The target is the DUF1902 domain-containing protein from Pseudohalocynthiibacter aestuariivivens.

Target sequence: MKNRLINITATWDGKTGIWVATSTDVQGLAIEAERPEDLESKAETAIANLLGLSDAEALDVIIRFQWIA

Starting nanobody, numbered sequentially along the chain: QVQLQESGGGLVQPGGSLRLSCAASGLTSSTEAMGWFRQAPGKEREFVAMIRWISGRTDYADSVKGRFTISRDNGKNTVYLQMDSLKPEDTAVYYCAASTYYRRRYRGEEFYDSWGQGTQVTVSS

In silico complex, binder last:
């Protein structure tokens, strides 16, 4: 069984008070959230949608967040 | 190179309490969860509790719900396991574990990539 690793860079934007996340692993990923836990939830959904993953395939996704404040 | 160091184990009577601590070094921007596992002699290591680092959400094995509480220190890289109403069947070596990956499940030991050396808890009359 092969896990699918997705790297996400999450950067704090002090001017707007939000976390902004992008990924070189998932073309078109651009998400924002005020709270890190909301960003994590949005990332799960965005990855599945952008990559067209089934529910079963989504279970094999693991995410490495790099949080830059 | 996350390093985990457990402390707080010991001998306690049934019904007693202990608090385990796990100090983590190298826990920088990538830690997603920490948890506790335990292994009794002759048994497989089993899940006890975990806490998601960012959200603070917790999960517990059915056998410890209502008796054990996992928490983290604000501002320190330390996780605690408060163990109340201890029973002889809680006797085991308790291990701290950490994961640098965000995932939906954390009950299996395969979901953790760093482990402490273990601390002995003995519940005996």
């Amino acid at each position: 069984m092969k896990n699918r690793l997705i790297n996400i860079t999450a950067t704090w934007d002090g001017k707007t008070g939000i976390w902004v996340a992008t990924s070189t692993d998932v073309q078109g990923l651009a998400i924002e959230a005020e709270r890190p836990e909301d960003l994590e939830s949005k990332a799960e959904t965005a990855i599945a949608n952008l990559l067209g993953l089934s529910d079963a395939e989504a279970l094999d996704v693991i995410i490495r967040f790099q949080w830059i404040a | 190179q996350v390093q985990l160091q457990e402390s707080g184990g010991g001998l306690v009577q049934p019904g007693g309490s202990l608090r385990l601590s796990c100090a983590a070094s190298g826990l920088t921007s990538s830690t997603e969860a920490m948890g506790w596992f335990r292994q009794a002699p002759g048994k497989e290591r089993e899940f006890v509790a975990m806490i998601r680092w960012i959200s603070g959400r917790t999960d517990y094995a059915d056998s410890v719900k209502g008796r054990f509480t996992i928490s983290r220190d604000n501002g320190k890289n330390t996780v605690y396991l408060q163990m109340d109403s201890l029973k002889p069947e809680d006797t085991a070596v308790y291990y701290c574990a950490a994961s640098t990956y965000y995932r939906r499940r954390y009950r299996g030991e395969e979901f953790y990539d760093s482990w402490g050396q273990g601390t002995q808890v003995t519940v005996s009359s």

All structures and outcomes here are computed rather than measured, and each effect comes from comparing modelled interfaces.

## Step 1: Positions 104 and 111

R104→Q + F111→Y greatly improves predicted binding. In the binder's CDR3, R104 forms a salt bridge with target E44. Q104 replaces it with a hydrogen bond and also packs against target E44 and L59. Position 111 makes no stable contact either way, while binder I54 gains one with target E37. Closer packing may outweigh the lost charge pair, but the two edits cannot be judged separately. This design becomes the template.

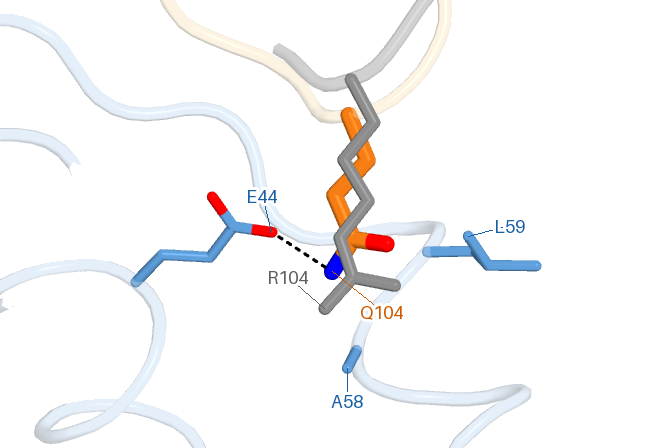
R104→Q beside target E44, A58 and L59, with the old side chain gray, the new one orange and target residues blue. Here and below, any dashes link polar atoms that lie close in one sampled model; a bond that most other predictions lack is treated as absent in the text.

## Step 2: Position 54

I54→F, in CDR2, is predicted to be helpful. Isoleucine lies against target P36, E37, E40 and W67, and phenylalanine keeps all but E40. Binder R103 also loses a hydrogen bond to target N3. The gain may therefore reflect a better fit against the proline and tryptophan rings. F54 joins the template.

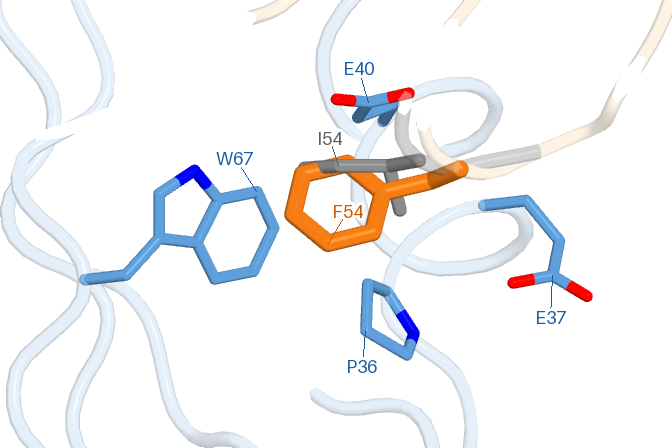
I54→F with target P36, E37, E40 and W67.

## Step 3: Position 32

E32→D is disfavored by the calculation. This CDR1 glutamate sits near the like charge of target E40 but hydrogen-bonds to target W67. The shorter aspartate keeps the repulsion and loses the bond, a likely cause of the decline. Nearby, binder F54 trades target E37 for W19, and binder S55 settles against target P36 and E37. E32 stays.

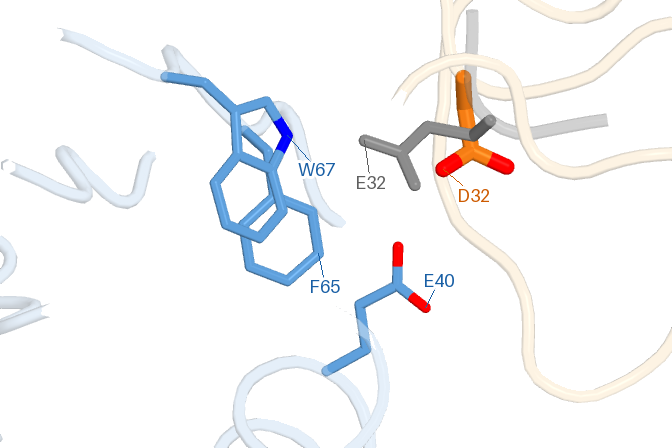
E32→D with target E40, F65 and W67.

## Step 4: Position 102

With Y102→E, predicted binding is sharply reduced. This CDR3 tyrosine packs against target E40, E44, I63 and F65, hydrogen-bonds to E44, and forms a backbone-to-backbone hydrogen bond with I63. The variant cannot be placed reliably, plausibly because it removes the ring and brings a negative charge between two glutamates. The template stands.

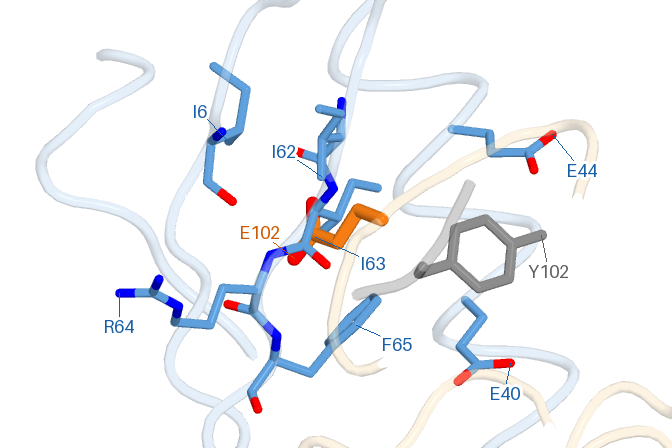
Y102→E laid onto the template's pose, with target residues including E40, E44, I63 and F65.

## Step 5: Position 101

Y101→Q is computed to be strongly unfavorable. The CDR3 tyrosine covers L5, I62 and R64 on the target's strands, whereas glutamine reaches only I62. A narrow polar side chain seems a poor substitute for a broad ring on this surface, and Y101 is kept.

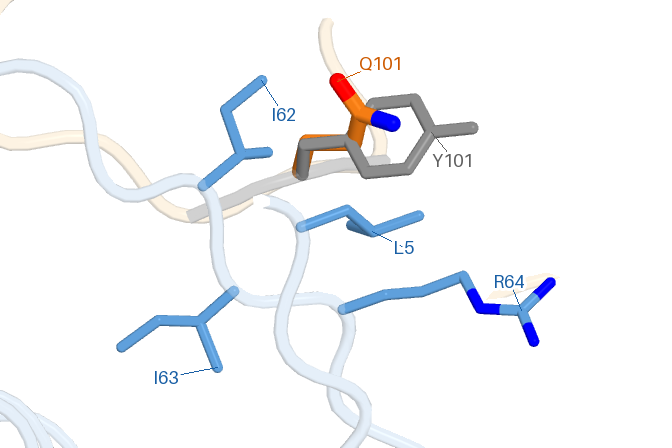
Y101→Q with target L5, I62, I63 and R64.

## Step 6: Positions 99 and 103

The calculation strongly disfavors S99→L + R103→V, both in CDR3. Position 99 has no lasting target contact in either form, and valine touches target I62 just as arginine does. Binder Y111 gains contacts with target N3 and I62, while target E37 passes from binder F54 to S55. These shifts do not explain the loss or assign it to one edit. The pair is dropped.

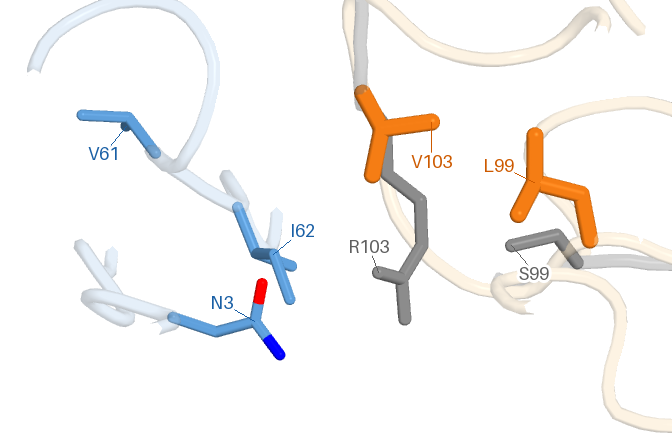
S99→L + R103→V with target N3, V61 and I62.

## Step 7: Positions 101 and 103

Y101→F + R103→W is predicted to be very harmful. F101 retains the packing on target L5, I62 and R64, and W103 adds target N3 to the contact with I62. The missing hydroxyl or the bulky tryptophan could be responsible, but the contacts do not settle it. Neither edit is adopted.

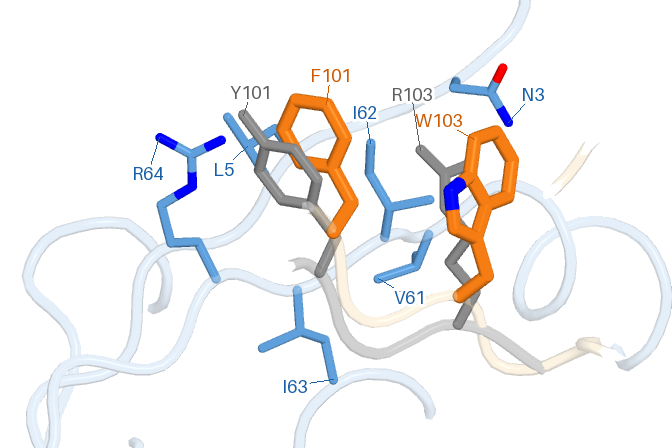
Y101→F + R103→W with target residues including N3, L5, I62 and R64.

## Step 8: Position 54

F54→L leaves predicted binding essentially unchanged. Leucine holds target P36, E37 and W67 and adds E40, while binder R103 recovers its hydrogen bond to target N3. An aromatic ring appears unnecessary here. Since isoleucine fares less well than phenylalanine, shape may matter alongside hydrophobicity. The template keeps F54.

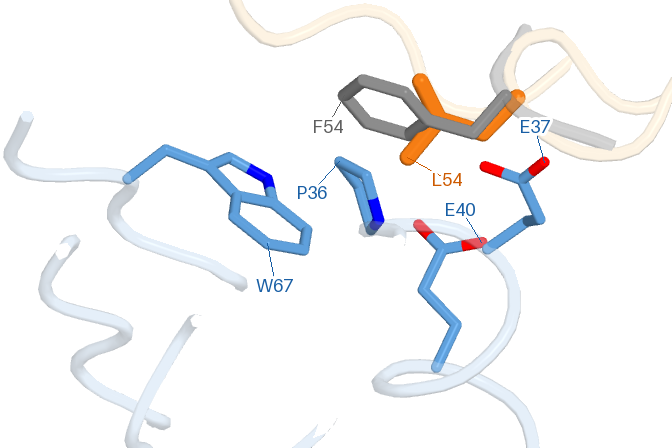
F54→L with target P36, E37, E40 and W67.

## Step 9: Position 54

F54→G is computed to be highly unfavorable. Glycine has no side chain to lay against target P36, E37 and W67, and the model finds no dependable binding arrangement. Lost packing, perhaps with a more flexible CDR2, could account for this. F54 remains.

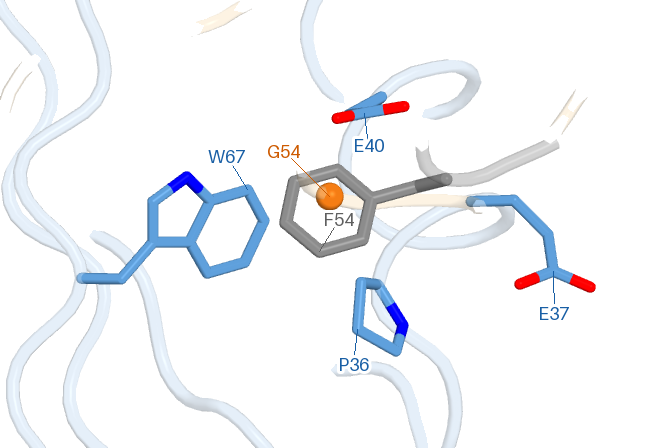
F54→G with target P36, E37, E40 and W67.

## Step 10: Position 102

Y102→F reduces predicted binding by a large margin. The ring still packs against target E40, E44, I63 and F65, and the backbone bond to I63 survives. Only the hydrogen bond to E44 disappears, which points to the tyrosine hydroxyl as a key group. A carboxylate covered by a ring may be costly without that partner. Y102 stays.

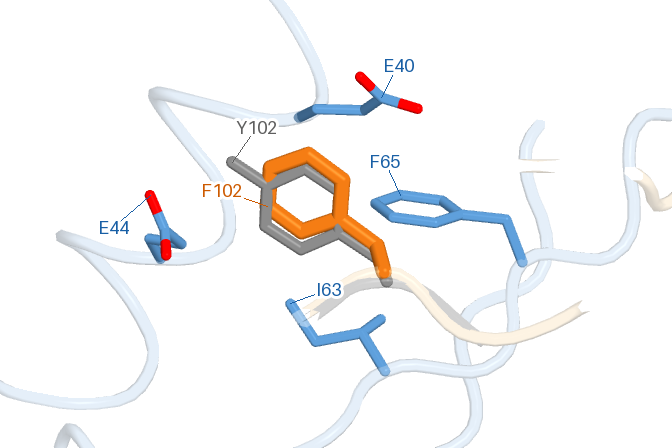
Y102→F with target E40, E44, I63 and F65.

## Step 11: Position 102

Y102→T is heavily disfavored by the calculation. The binder's placement becomes uncertain. Threonine has a hydroxyl, but is probably too short to deliver it to target E44 or to fill the space beside F65. The edit is discarded.

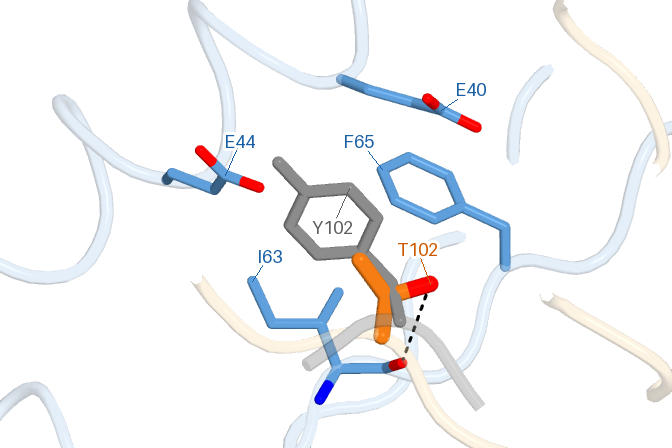
Y102→T with target E40, E44, I63 and F65.

## Step 12: Positions 101 and 105

Predicted binding falls steeply with Y101→F + R105→P. In the template, Y101 rests on target L5, I62 and R64, while R105 has no consistent contact. The variant yields no trustworthy complex. Proline may distort CDR3, although Y101→F is also shared with the unfavorable pair in step 7, so either edit could contribute. Both are set aside.

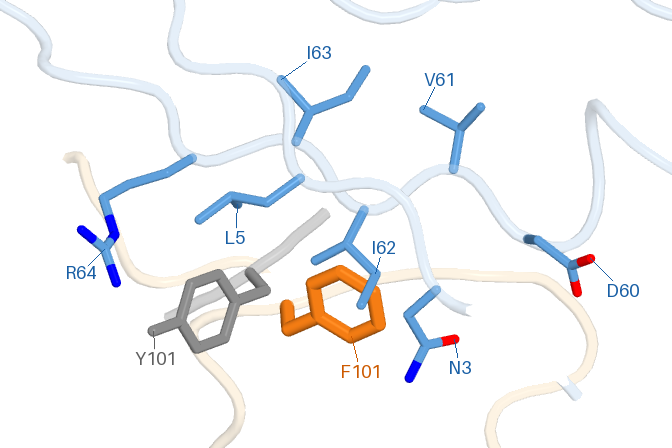
Y101→F laid onto the template's pose, with target residues including L5, I62 and R64.

## Step 13: Position 102

Y102→I is predicted to be severely harmful. No well-defined binding mode emerges. Isoleucine might seem suited to target I63 and F65, but it lacks both the flat ring and a hydrogen-bond donor for target E44. The template is unchanged.

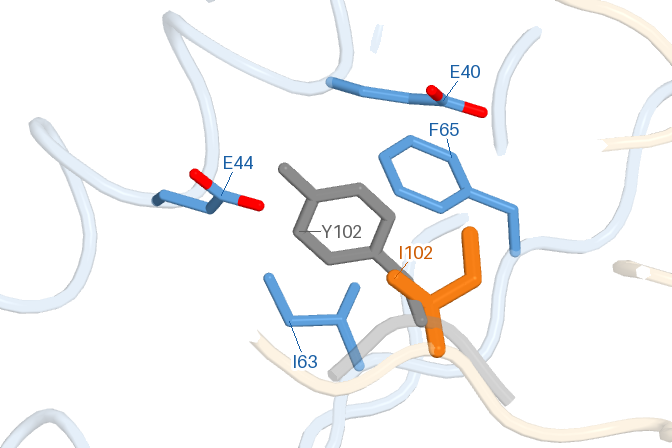
Y102→I with target E40, E44, I63 and F65.

## Step 14: Position 102

Y102→N is also computed to be very unfavorable. Again the binder cannot be positioned with confidence. Asparagine can donate hydrogen bonds but lacks tyrosine's reach and surface. Taken together, the variants suggest that this site needs ring and hydroxyl in one side chain, so Y102 is retained.

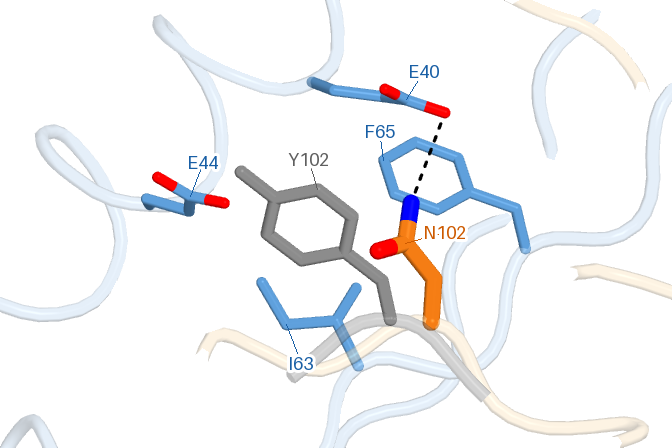
Y102→N with target E40, E44, I63 and F65.

## Step 15: Position 105

R105→N reduces predicted binding. Neither residue holds a steady contact with the target, so direct interactions do not explain the change. Arginine may offer a longer-range attraction to this acidic target, or help shape CDR3. R105 stays.

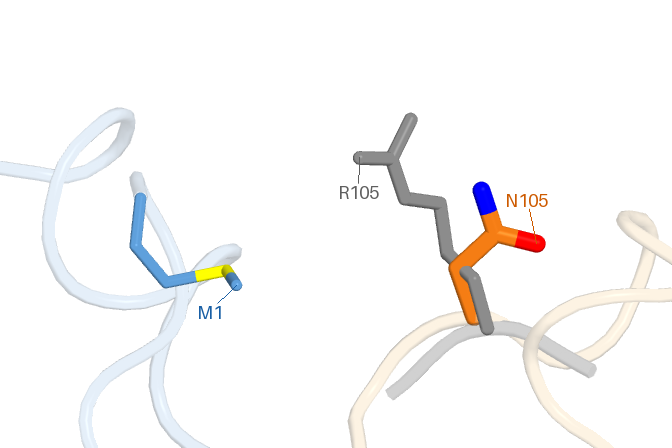
R105→N with target M1.

## Step 16: Position 30

S30→Y, in CDR1, is predicted to be harmless, with no clear gain. Serine only grazes target F65 and W67, whereas tyrosine packs against F65 and Q66 and hydrogen-bonds to Q66. Added contacts do not necessarily improve a modelled interface. The template keeps S30.

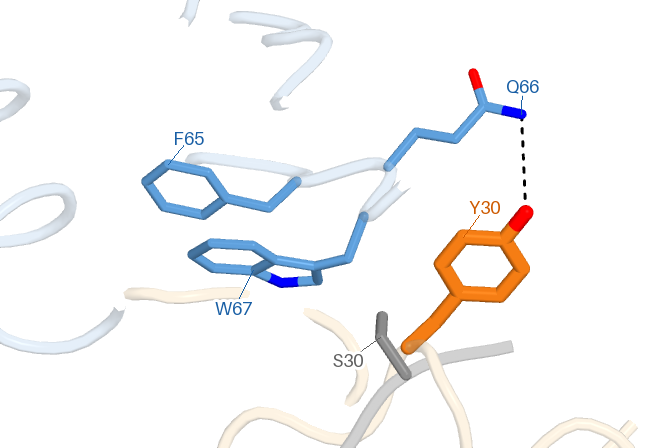
S30→Y with target F65, Q66 and W67.

## Step 17: Position 103

On its own, R103→V is favored by the calculation. Both residues pack on target I62, and binder E110 now touches target M1. A compact hydrophobic side chain plausibly suits I62 better, and valine's preference for an extended backbone may support the neighboring Y102. This result implicates S99→L, alone or in combination, in the loss at step 6. V103 enters the template.

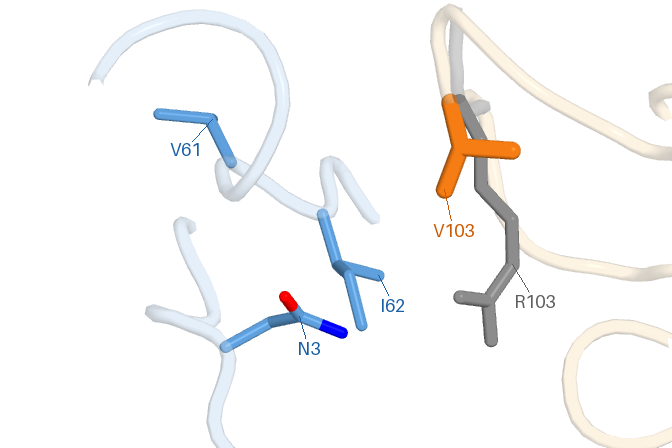
R103→V with target N3, V61 and I62.

## Step 18: Positions 54 and 102

F54→L + Y102→F is computed to be strongly unfavorable. L54 keeps target P36 and W67 but exchanges E37 for E40. F102 preserves its packing and backbone bond while losing the hydrogen bond to target E44, and binder E110 leaves target M1. Steps 8 and 10, on the previous template, make Y102→F the likelier cause. The pair is not taken up.

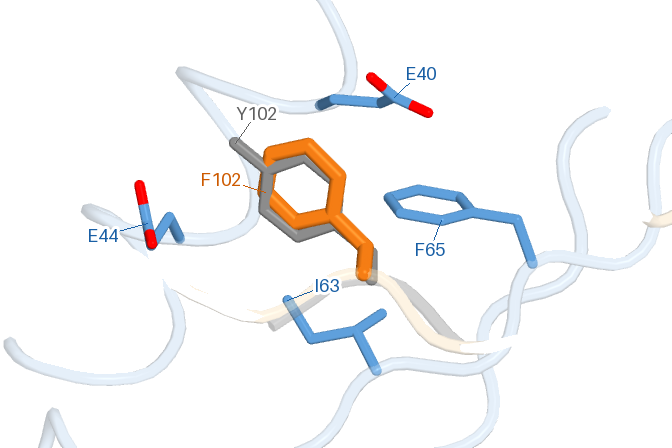
Y102→F with target E40, E44, I63 and F65.

## What the predictions favor

The best design is the template from step 17, carrying I54→F + R103→V + R104→Q + F111→Y. Its interface is modelled with confidence, and its predicted binding is much better than that of the starting nanobody.

Final sequence: QVQLQESGGGLVQPGGSLRLSCAASGLTSSTEAMGWFRQAPGKEREFVAMIRWFSGRTDYADSVKGRFTISRDNGKNTVYLQMDSLKPEDTAVYYCAASTYYVQRYRGEEYYDSWGQGTQVTVSS

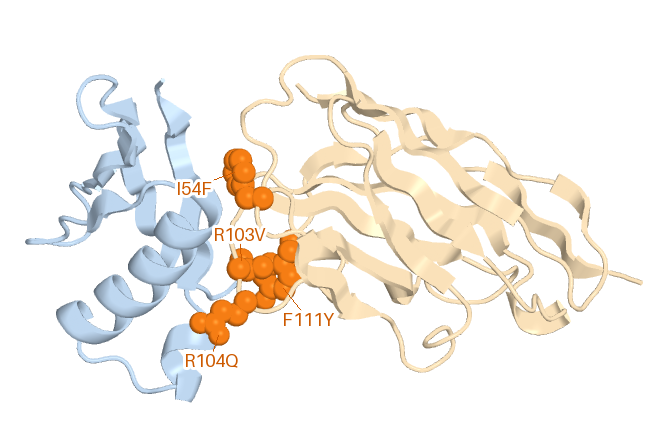
The whole final complex, with the target pale blue, the binder pale orange and side chains that differ from the start as orange spheres.

The predictions favor an interface centered on CDR3. Binder position 102 needs tyrosine, with its ring against target E40, E44, I63 and F65, its hydroxyl bonded to E44 and its backbone paired with I63. Tyrosine is also preferred at 101, where it covers target L5, I62 and R64 and, in the final model, hydrogen-bonds to R64. A small hydrophobic valine at 103 suits target I62.

Glutamine at binder position 104 fits against target E44 and L59, though it is tested only together with Y111, which ends up on target M1 and I62. Arginine is worth keeping at 105: in the final model it forms a salt bridge with target D60, packs on L59 and hydrogen-bonds to that residue's backbone.

Outside CDR3, the calculation favors phenylalanine or leucine at binder position 54, against target P36 and W67, and a glutamate at 32 long enough to bond to W67. Extra bulk at 30 brings no predicted benefit. The changes to avoid are replacing either central tyrosine, removing the side chain at 54, shortening those at 32 or 105, and probably enlarging the serine at 99.